# Mutations in a minibinder against a CinA C-terminal domain-containing protein

The target is a CinA C-terminal domain-containing protein from Spirochaetaceae.

Target sequence: MSLDNVQSLIDLCRGKKIRIVTAESCTGGLIGGALTDLSGSSDIFWGGFLTYANEAKSAILGVSEDTLETKGAVSEEVVRQMLDAALVKSGTELSIAVSGVAGPGGGTPEKPVGTVWIGVALKGYAYDIRKYLFDGNRQFVREKTVLTAVKMAENIILNDSCLDSK

Starting binder sequence: MKLEEALEELRKKYPDYKVEFKEIDGKNFIILSKDGNFLYQMKKVDDNEEEVKRVLDLAMKMVKSSEEMDKEQ

Predicted complex (target, then binder):
Amino acid sequence: MSLDNVQSLIDLCRGKKIRIVTAESCTGGLIGGALTDLSGSSDIFWGGFLTYANEAKSAILGVSEDTLETKGAVSEEVVRQMLDAALVKSGTELSIAVSGVAGPGGGTPEKPVGTVWIGVALKGYAYDIRKYLFDGNRQFVREKTVLTAVKMAENIILNDSCLDSK
Amino acid sequence: MKLEEALEELRKKYPDYKVEFKEIDGKNFIILSKDGNFLYQMKKVDDNEEEVKRVLDLAMKMVKSSEEMDKEQ
């Protein structure tokens, strides 16, 4: 896992006074792990929610049971709900949420192993939520998810910051 | 710049994207989607032409950075 990408995100968040909250499923806490692997991240990383099972998504983050049943946990709608709930519960500025099929099992024709929805939301008004199909084993899928999520978080902050001054 | 002008500019520049303006949970969004459920969601401020321009610019930057990330995959 590249420490340079994570350090860049931390530095950017520190400079902008942005705190990060995570809502992880398939990564099992690895995004929070990456953020805390570097010393000095406690001023920008609020913490996170590890909602691995569908019931945990509902019980902890309030993800709609109807959405989980009709769209499945690996979906844009569930990730969007995870993003919003994490922001509300933490009072922070940036949320990162992931839900996917890391394998080796659990895939379907519609959502094969390697399918991961990754989302970032900035202050509840800008969202980037994407579906990826990563190649490789369980470890590789989880690692690519972390790296991609970190990059998406950096990009949404940079894009917002490069707009016209108010 | 008025909202409809901003939406039309996005449609011309990004013909591969579906561009919508809609309300979700009491908030107004400009939404760009391409491959099904892929969305950029933006906040709109009524009758403020400066804010419409700001949101248009953010949307264009997010599309550009998203496409650059996809190239790196």

All structures described here, and every gain, loss or lack of change, come from computation rather than measurement.

## K18E and Y40H

Binder K18, in strand 1, has no lasting contact with the target, while Y40, in strand 3, grazes target Y127. The double mutant comes out behind the starting design in the prediction. E18 remains out of steady contact and H40 still only grazes target Y127, so the contacts do not explain the loss.

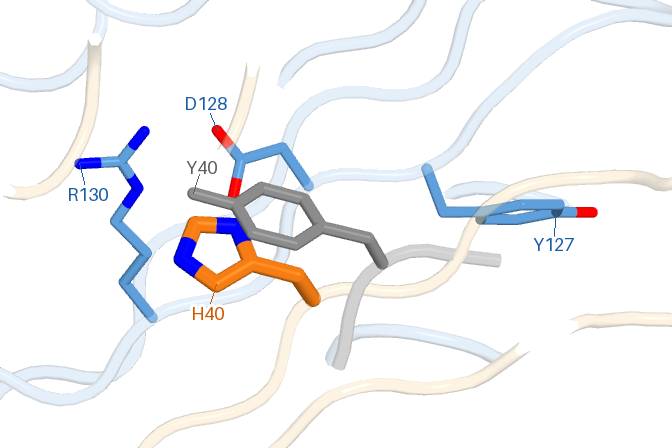
Y40H with target Y127, D128 and R130, showing the old side chain in gray, the new one in orange and target residues in blue. The close-ups each come from a single predicted structure, whose polar contacts are dashed; only those that persist from model to model count as bonds in the text.

## L39F, Y40D and Q41A

These consecutive strand 3 residues of the binder lightly brush the target between Y125 and D128. Predicted affinity decreases, and the starting design remains the current lead. F39 rests against target R130, but D40 and A41 make only marginal contacts. An acid near target D128 may be unfavorable, although the mutations are not separated.

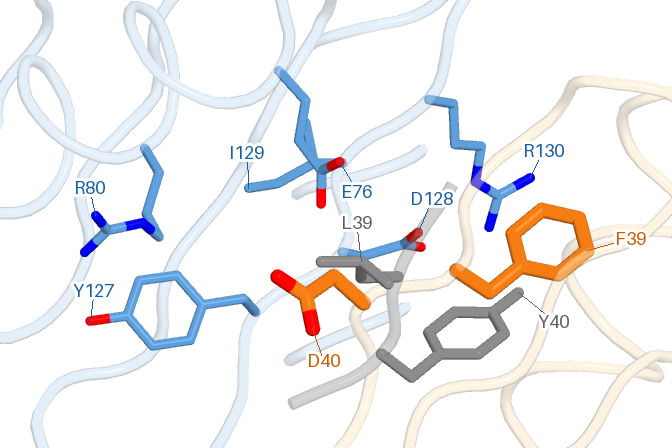
Y40D and L39F with target E76, R80 and Y127 through R130.

## L39S and K44L

Binder L39 skims target Y127 and D128, and the loop residue K44 has no steady partner on the target. The modelled interaction gets stronger, and both mutations are carried forward.

S39 hydrogen bonds to target E76 and pairs its backbone with target I129. Binder N37 gains backbone pairing with target K131, and Q41 a hydrogen bond to target E76. Target R80 loses its salt bridge with binder D25 and meets binder I24 instead. A small polar residue at position 39 plausibly lets strand 3 settle along the target strand, though K44L may contribute.

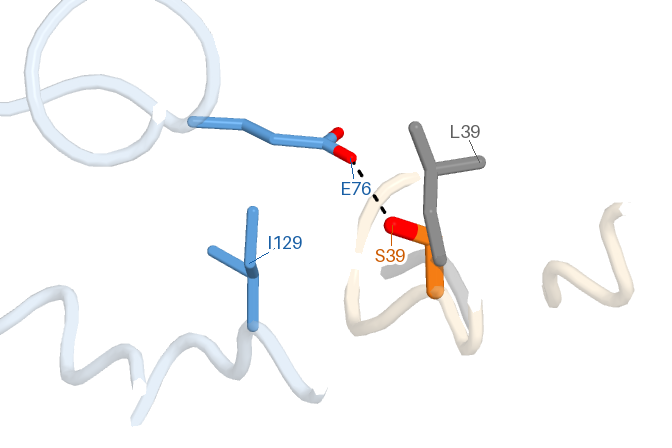
L39S with target E76 and I129.

## Q41K

In the current lead, Q41 hydrogen bonds to target E76 and R80, and engages target Y127 through packing and backbone pairing. Lysine is predicted to destabilize the complex. K41 keeps the contacts with target Y127 and forms a salt bridge with target E76, but target R80 loses its hydrogen bond and its contact with binder I24. Glutamine's amide both donates and accepts hydrogen bonds, which probably suits this mixed-charge site better.

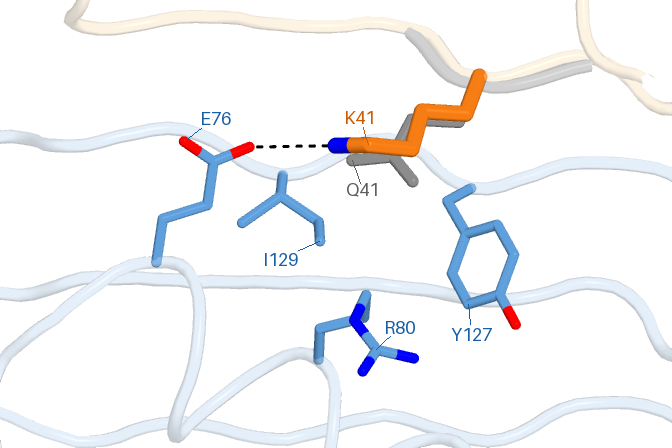
Q41K among target E76, R80, Y127 and I129.

## Y40H

Binder Y40 now lies against target D128 and R130. With histidine here, predicted affinity increases, and this variant becomes the current lead. H40 hydrogen bonds to target D128, a likely source of the gain, and binder S65 picks up contact with target N155. The earlier loss with Y40H may reflect the accompanying K18E, or a strand not yet seated against the target.

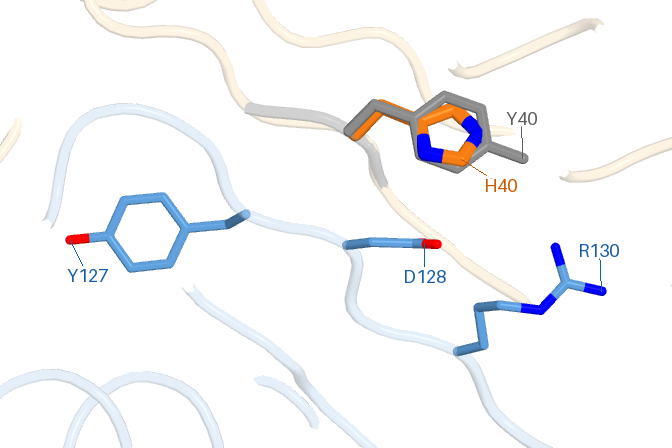
Y40H beside target Y127, D128 and R130.

## S65T

S65, in binder helix 2, touches target N155 and hydrogen bonds to target N159. The prediction is essentially unchanged, so serine stays. T65 makes the same contacts, suggesting that the shared hydroxyl suffices and the extra methyl adds little.

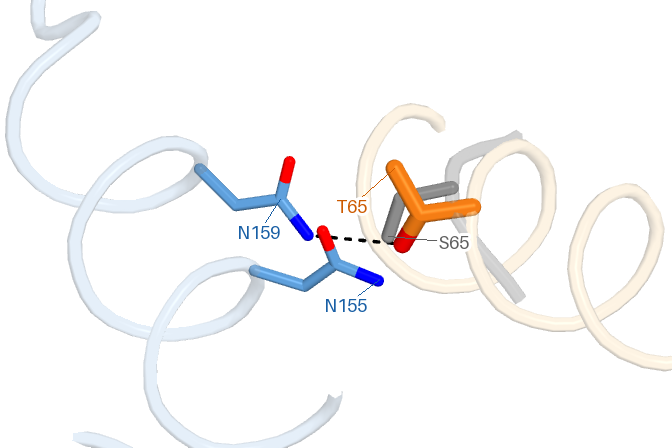
S65T with target N155 and N159.

## Q41H

Binder Q41 links target E76 and R80 while lying against target Y127. The modelled interaction gets weaker with histidine. H41 preserves packing and backbone pairing with target Y127 but loses the side-chain hydrogen bonds, and binder I24 leaves target R80. The rigid ring apparently cannot place its polar atoms as glutamine does.

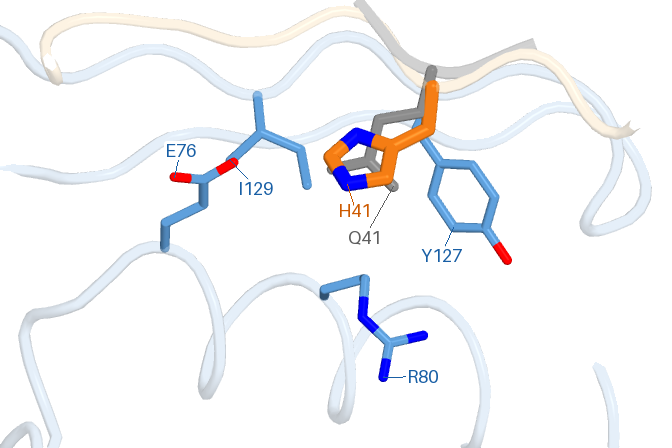
Q41H with target E76, R80, Y127 and I129.

## F29V, M42L and K61F

F29, in binder strand 2, rests on target Y127, M42 in strand 3 grazes target Y125, and K61 in helix 2 leans on target N159. This variant comes out far behind in the prediction. The binder cannot be placed reliably on the target, so no new contacts can be assigned. Lost aromatic packing at position 29 or a disturbed binder fold could be responsible, but no single mutation can be blamed.

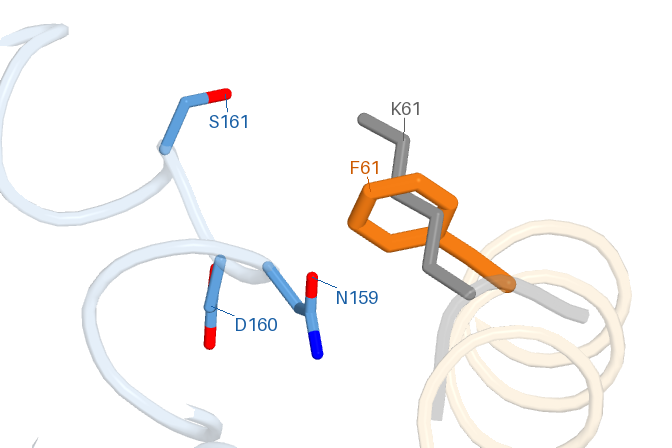
K61F with target N159, D160 and S161.

## K27R

Binder K27, in strand 2, makes no persistent target contact. Predicted affinity stays about level, and the mutation is not kept. R27 reaches the backbone of target G124 with a hydrogen bond, whose benefit may be offset by the cost of ordering a flexible side chain.

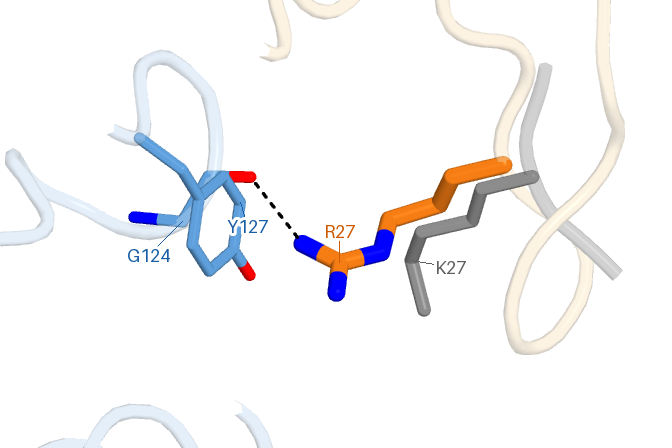
K27R with target G124 and Y127.

## F38D, K43L and V45M

In binder strand 3, F38 lies against target R130, while K43 contacts target Y125 and pairs with its backbone. V45, in the following loop, only brushes that tyrosine. Together the mutations are predicted to stabilize the complex, and all enter the current lead.

D38 forms a salt bridge with target R130, which gives up its hydrogen bond to binder S66. L43 keeps its predecessor's contacts and adds target G124, M45 settles onto target Y125, and binder N37 gains packing and hydrogen bonding with target K131. Charge pairing at one end of the strand and nonpolar packing at the other may both help, but their shares are unresolved.

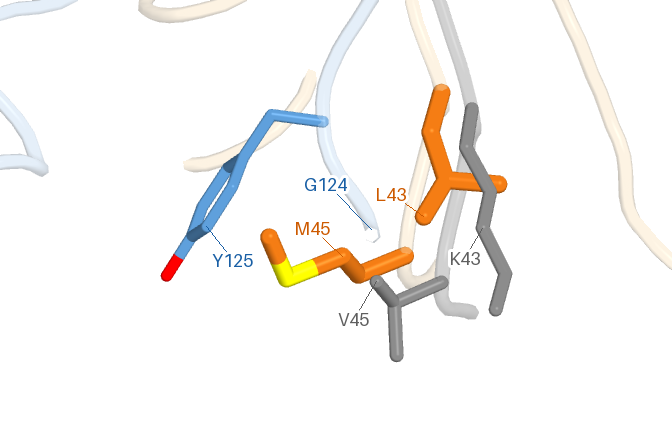
K43L and V45M with target G124 and Y125.

## D38Y, H40Y and L56A

Binder D38 pairs with the charge of target R130, H40 hydrogen bonds to target D128, and L56 in helix 2 lacks a steady target contact. The combination decreases predicted affinity. Y38 and Y40 merely rest against the same partners, and helix 2 loses contacts with target T148, N155 and D160. Trading polar bonds for aromatic bulk is a plausible cause, though L56A could also loosen the helix.

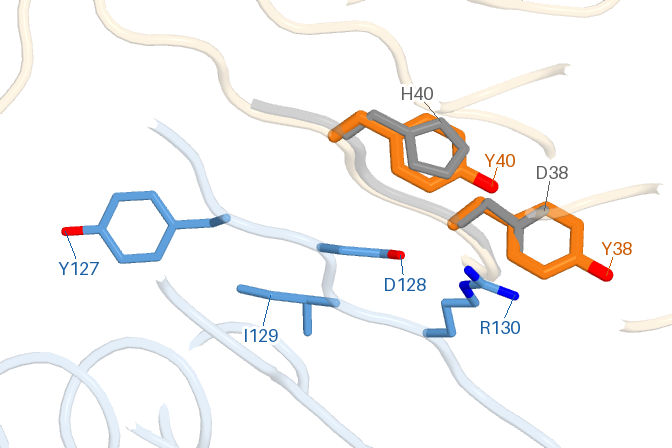
H40Y and D38Y with target Y127 through R130.

## K61R

Binder K61 sits against target N159. Arginine comes out about even in the prediction and is not adopted. R61 adds a hydrogen bond to the backbone of target N159, while binder R54 loses a salt bridge with target D160, so the changes may cancel.

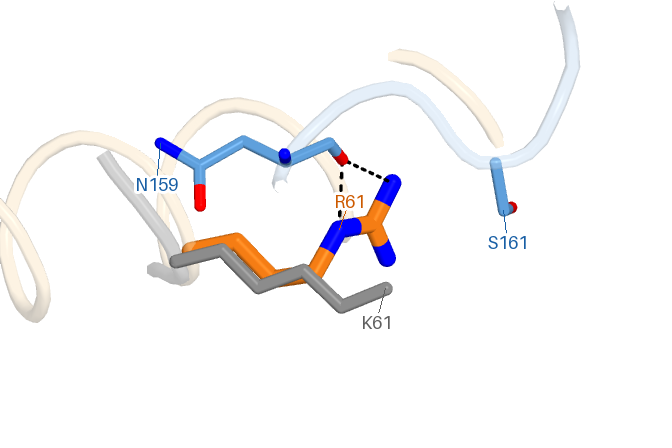
K61R with target N159 and S161.

## H40K

Binder H40 is hydrogen bonded to target D128. Lysine makes the modelled interaction stronger and is carried forward. K40 forms a salt bridge with that aspartate. This appears to outweigh the loss of binder I24's contact with target R80 and some like-charge proximity, with binder K40 near target R130 and binder D38 near target D128.

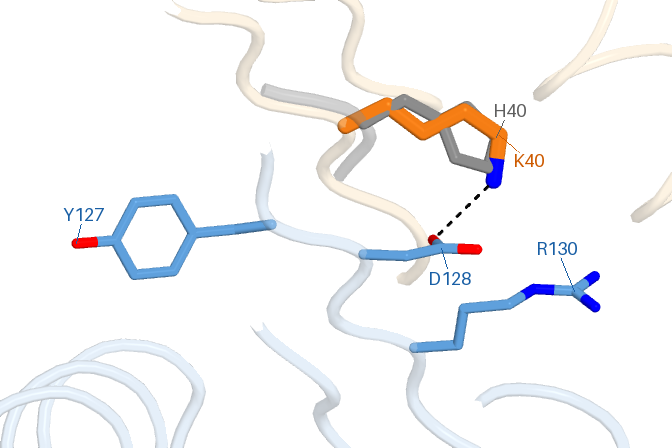
H40K with target Y127, D128 and R130.

## Q41W, R54H and S66E

Binder Q41 hydrogen bonds to target E76 and R80. In helix 2, R54 touches target C162, and S66 skims target D128 and R130. The variant falls behind the current lead in the prediction. W41 retains packing and backbone pairing but not the side-chain hydrogen bonds, and H54 still meets target C162. E66 forms a salt bridge with target R130 but approaches the acidic target D128. Either the lost bonds or this repulsion could account for the result.

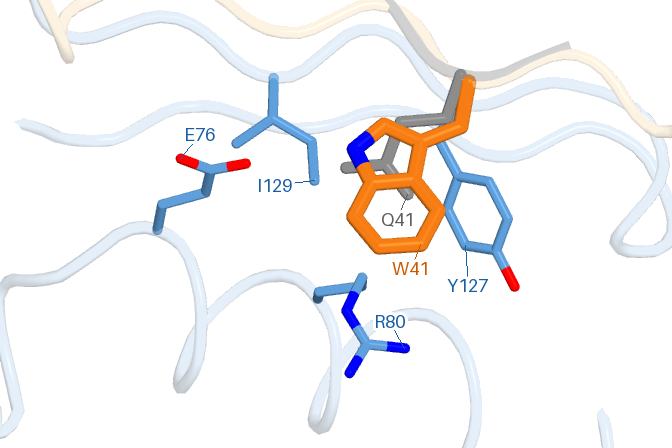
Q41W with target E76, R80, Y127 and I129.

## S39G and S66P

Binder S39 bonds to target E76 and the backbone of target I129, whereas S66 has only glancing contacts. These mutations are predicted to destabilize the complex greatly. The binder shifts, G39 and P66 make only faint contacts, binder N37 loses its hydrogen bonds to target K131, and K40 turns to target E76. Glycine may loosen the strand and proline may disrupt helix 2, but their effects cannot be told apart.

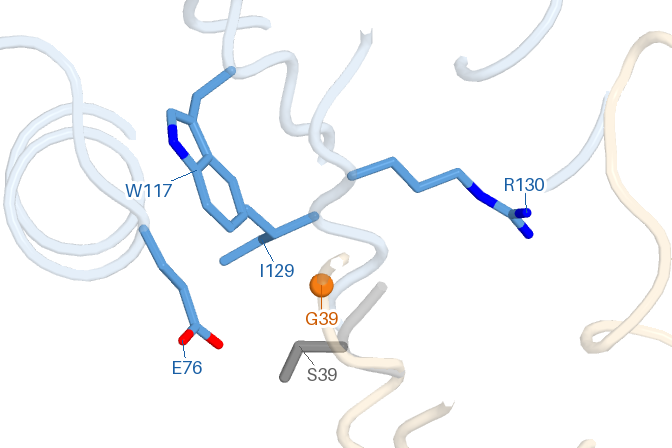
S39G with target E76, W117, I129 and R130.

## S66D

Binder S66 lies just within reach of target D128 and R130. With aspartate as the only change, predicted affinity decreases. Like E66 before it, D66 gains a salt bridge with target R130 while sitting close to target D128. Repulsion likely dominates, especially as binder D38 already pairs with that arginine.

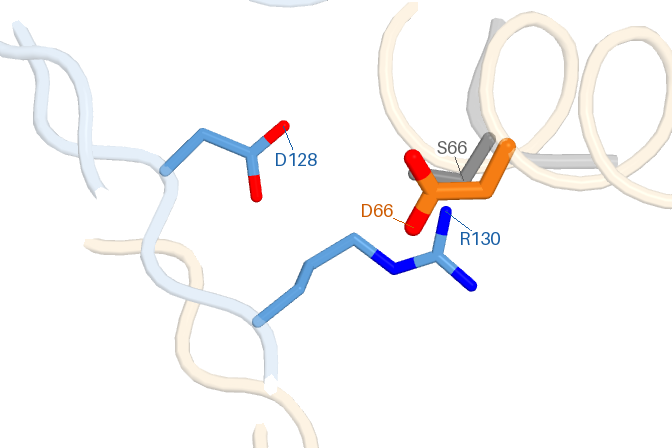
S66D with target D128 and R130.

## K61N

Binder K61 again starts in contact with target N159. The modelled interaction holds steady, and lysine is retained. N61 keeps the contact and hydrogen bonds to that residue's backbone, while binder M62 also comes to touch it. As with arginine, an added bond here seems to bring little.

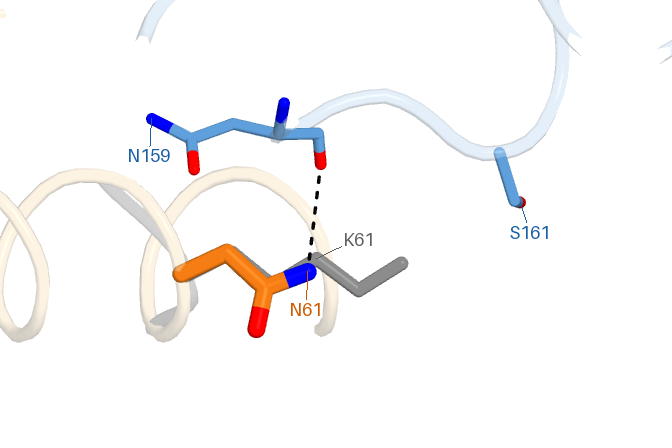
K61N with target N159 and S161.

## Q41F, L58Y and M69Y

Binder Q41 bridges target E76 and R80. In helix 2, L58 meets target N159, and M69 lies across target K151 and M152. The modelled interaction gets weaker with this aromatic set. Y58 adds contacts with target A126, I156 and D160, and Y69 hydrogen bonds to target T148. However, the binder shifts: F41 moves onto target D128, and D38 replaces binder N37 in backbone pairing with target K131. The slipped strand register probably costs more than the helix gains.

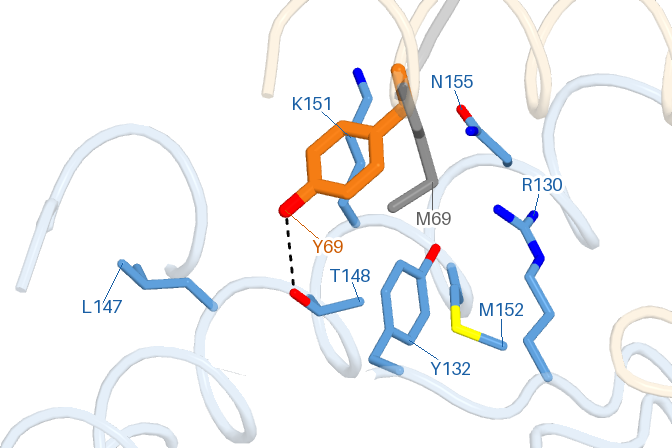
M69Y with nearby target residues, including T148, K151 and M152.

## M69I

Binder M69 rests on target K151 and M152. Isoleucine leaves predicted affinity about the same and is not kept. I69 covers the same residues, suggesting that either aliphatic side chain serves. Binder D70 gains a hydrogen bond to target Y132, and binder E72 a salt bridge with target K151, without evident benefit.

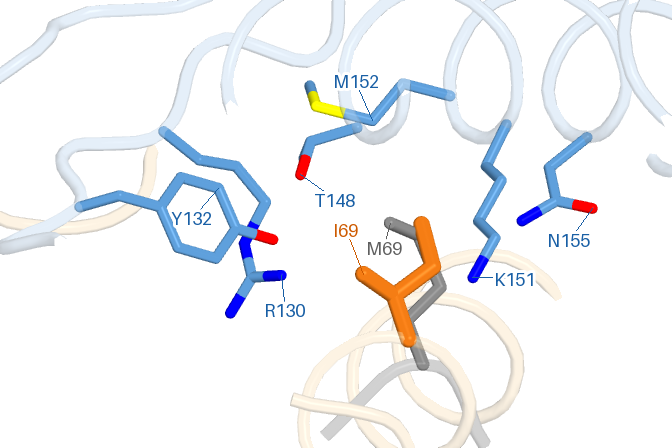
M69I with nearby target residues, including Y132, K151 and M152.

## F38D, L39S, Y40K, K43L, K44L and V45M combined

The best design overall carries these mutations. It comes out far ahead of the starting design in the prediction, and its interface is modelled with confidence.

Final binder sequence: MKLEEALEELRKKYPDYKVEFKEIDGKNFIILSKDGNDSKQMLLMDDNEEEVKRVLDLAMKMVKSSEEMDKEQ

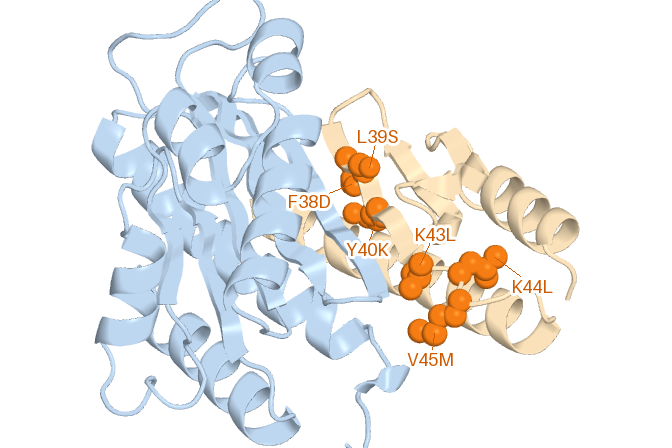
The final complex, with the target in pale blue, the binder in pale orange and side chains that differ from the start as orange spheres.

The predictions favor a binder whose strand 3 pairs with the target backbone, joining binder positions 37, 39, 41 and 43 to target K131, I129, Y127 and Y125. Single mutations give the clearest support to glutamine at 41, bridging target E76 and R80, and lysine at 40, facing target D128. Combined mutations point to a small hydroxyl side chain at 39 for target E76, an acid at 38 for target R130, and nonpolar residues at 43 and 45 around target Y125.

Beside this strand, binder F29 covers target Y127, and helix 2 adds contacts that tolerate some variation: lysine, arginine or asparagine at 61, serine or threonine at 65, and methionine or isoleucine at 69. The predictions disfavor replacing binder Q41 or placing an acid at 66, even when a new salt bridge forms. The largest predicted losses accompany S39G with S66P, and F29V with M42L and K61F, which argues against changes that risk the binder's fold or its strand pairing with the target.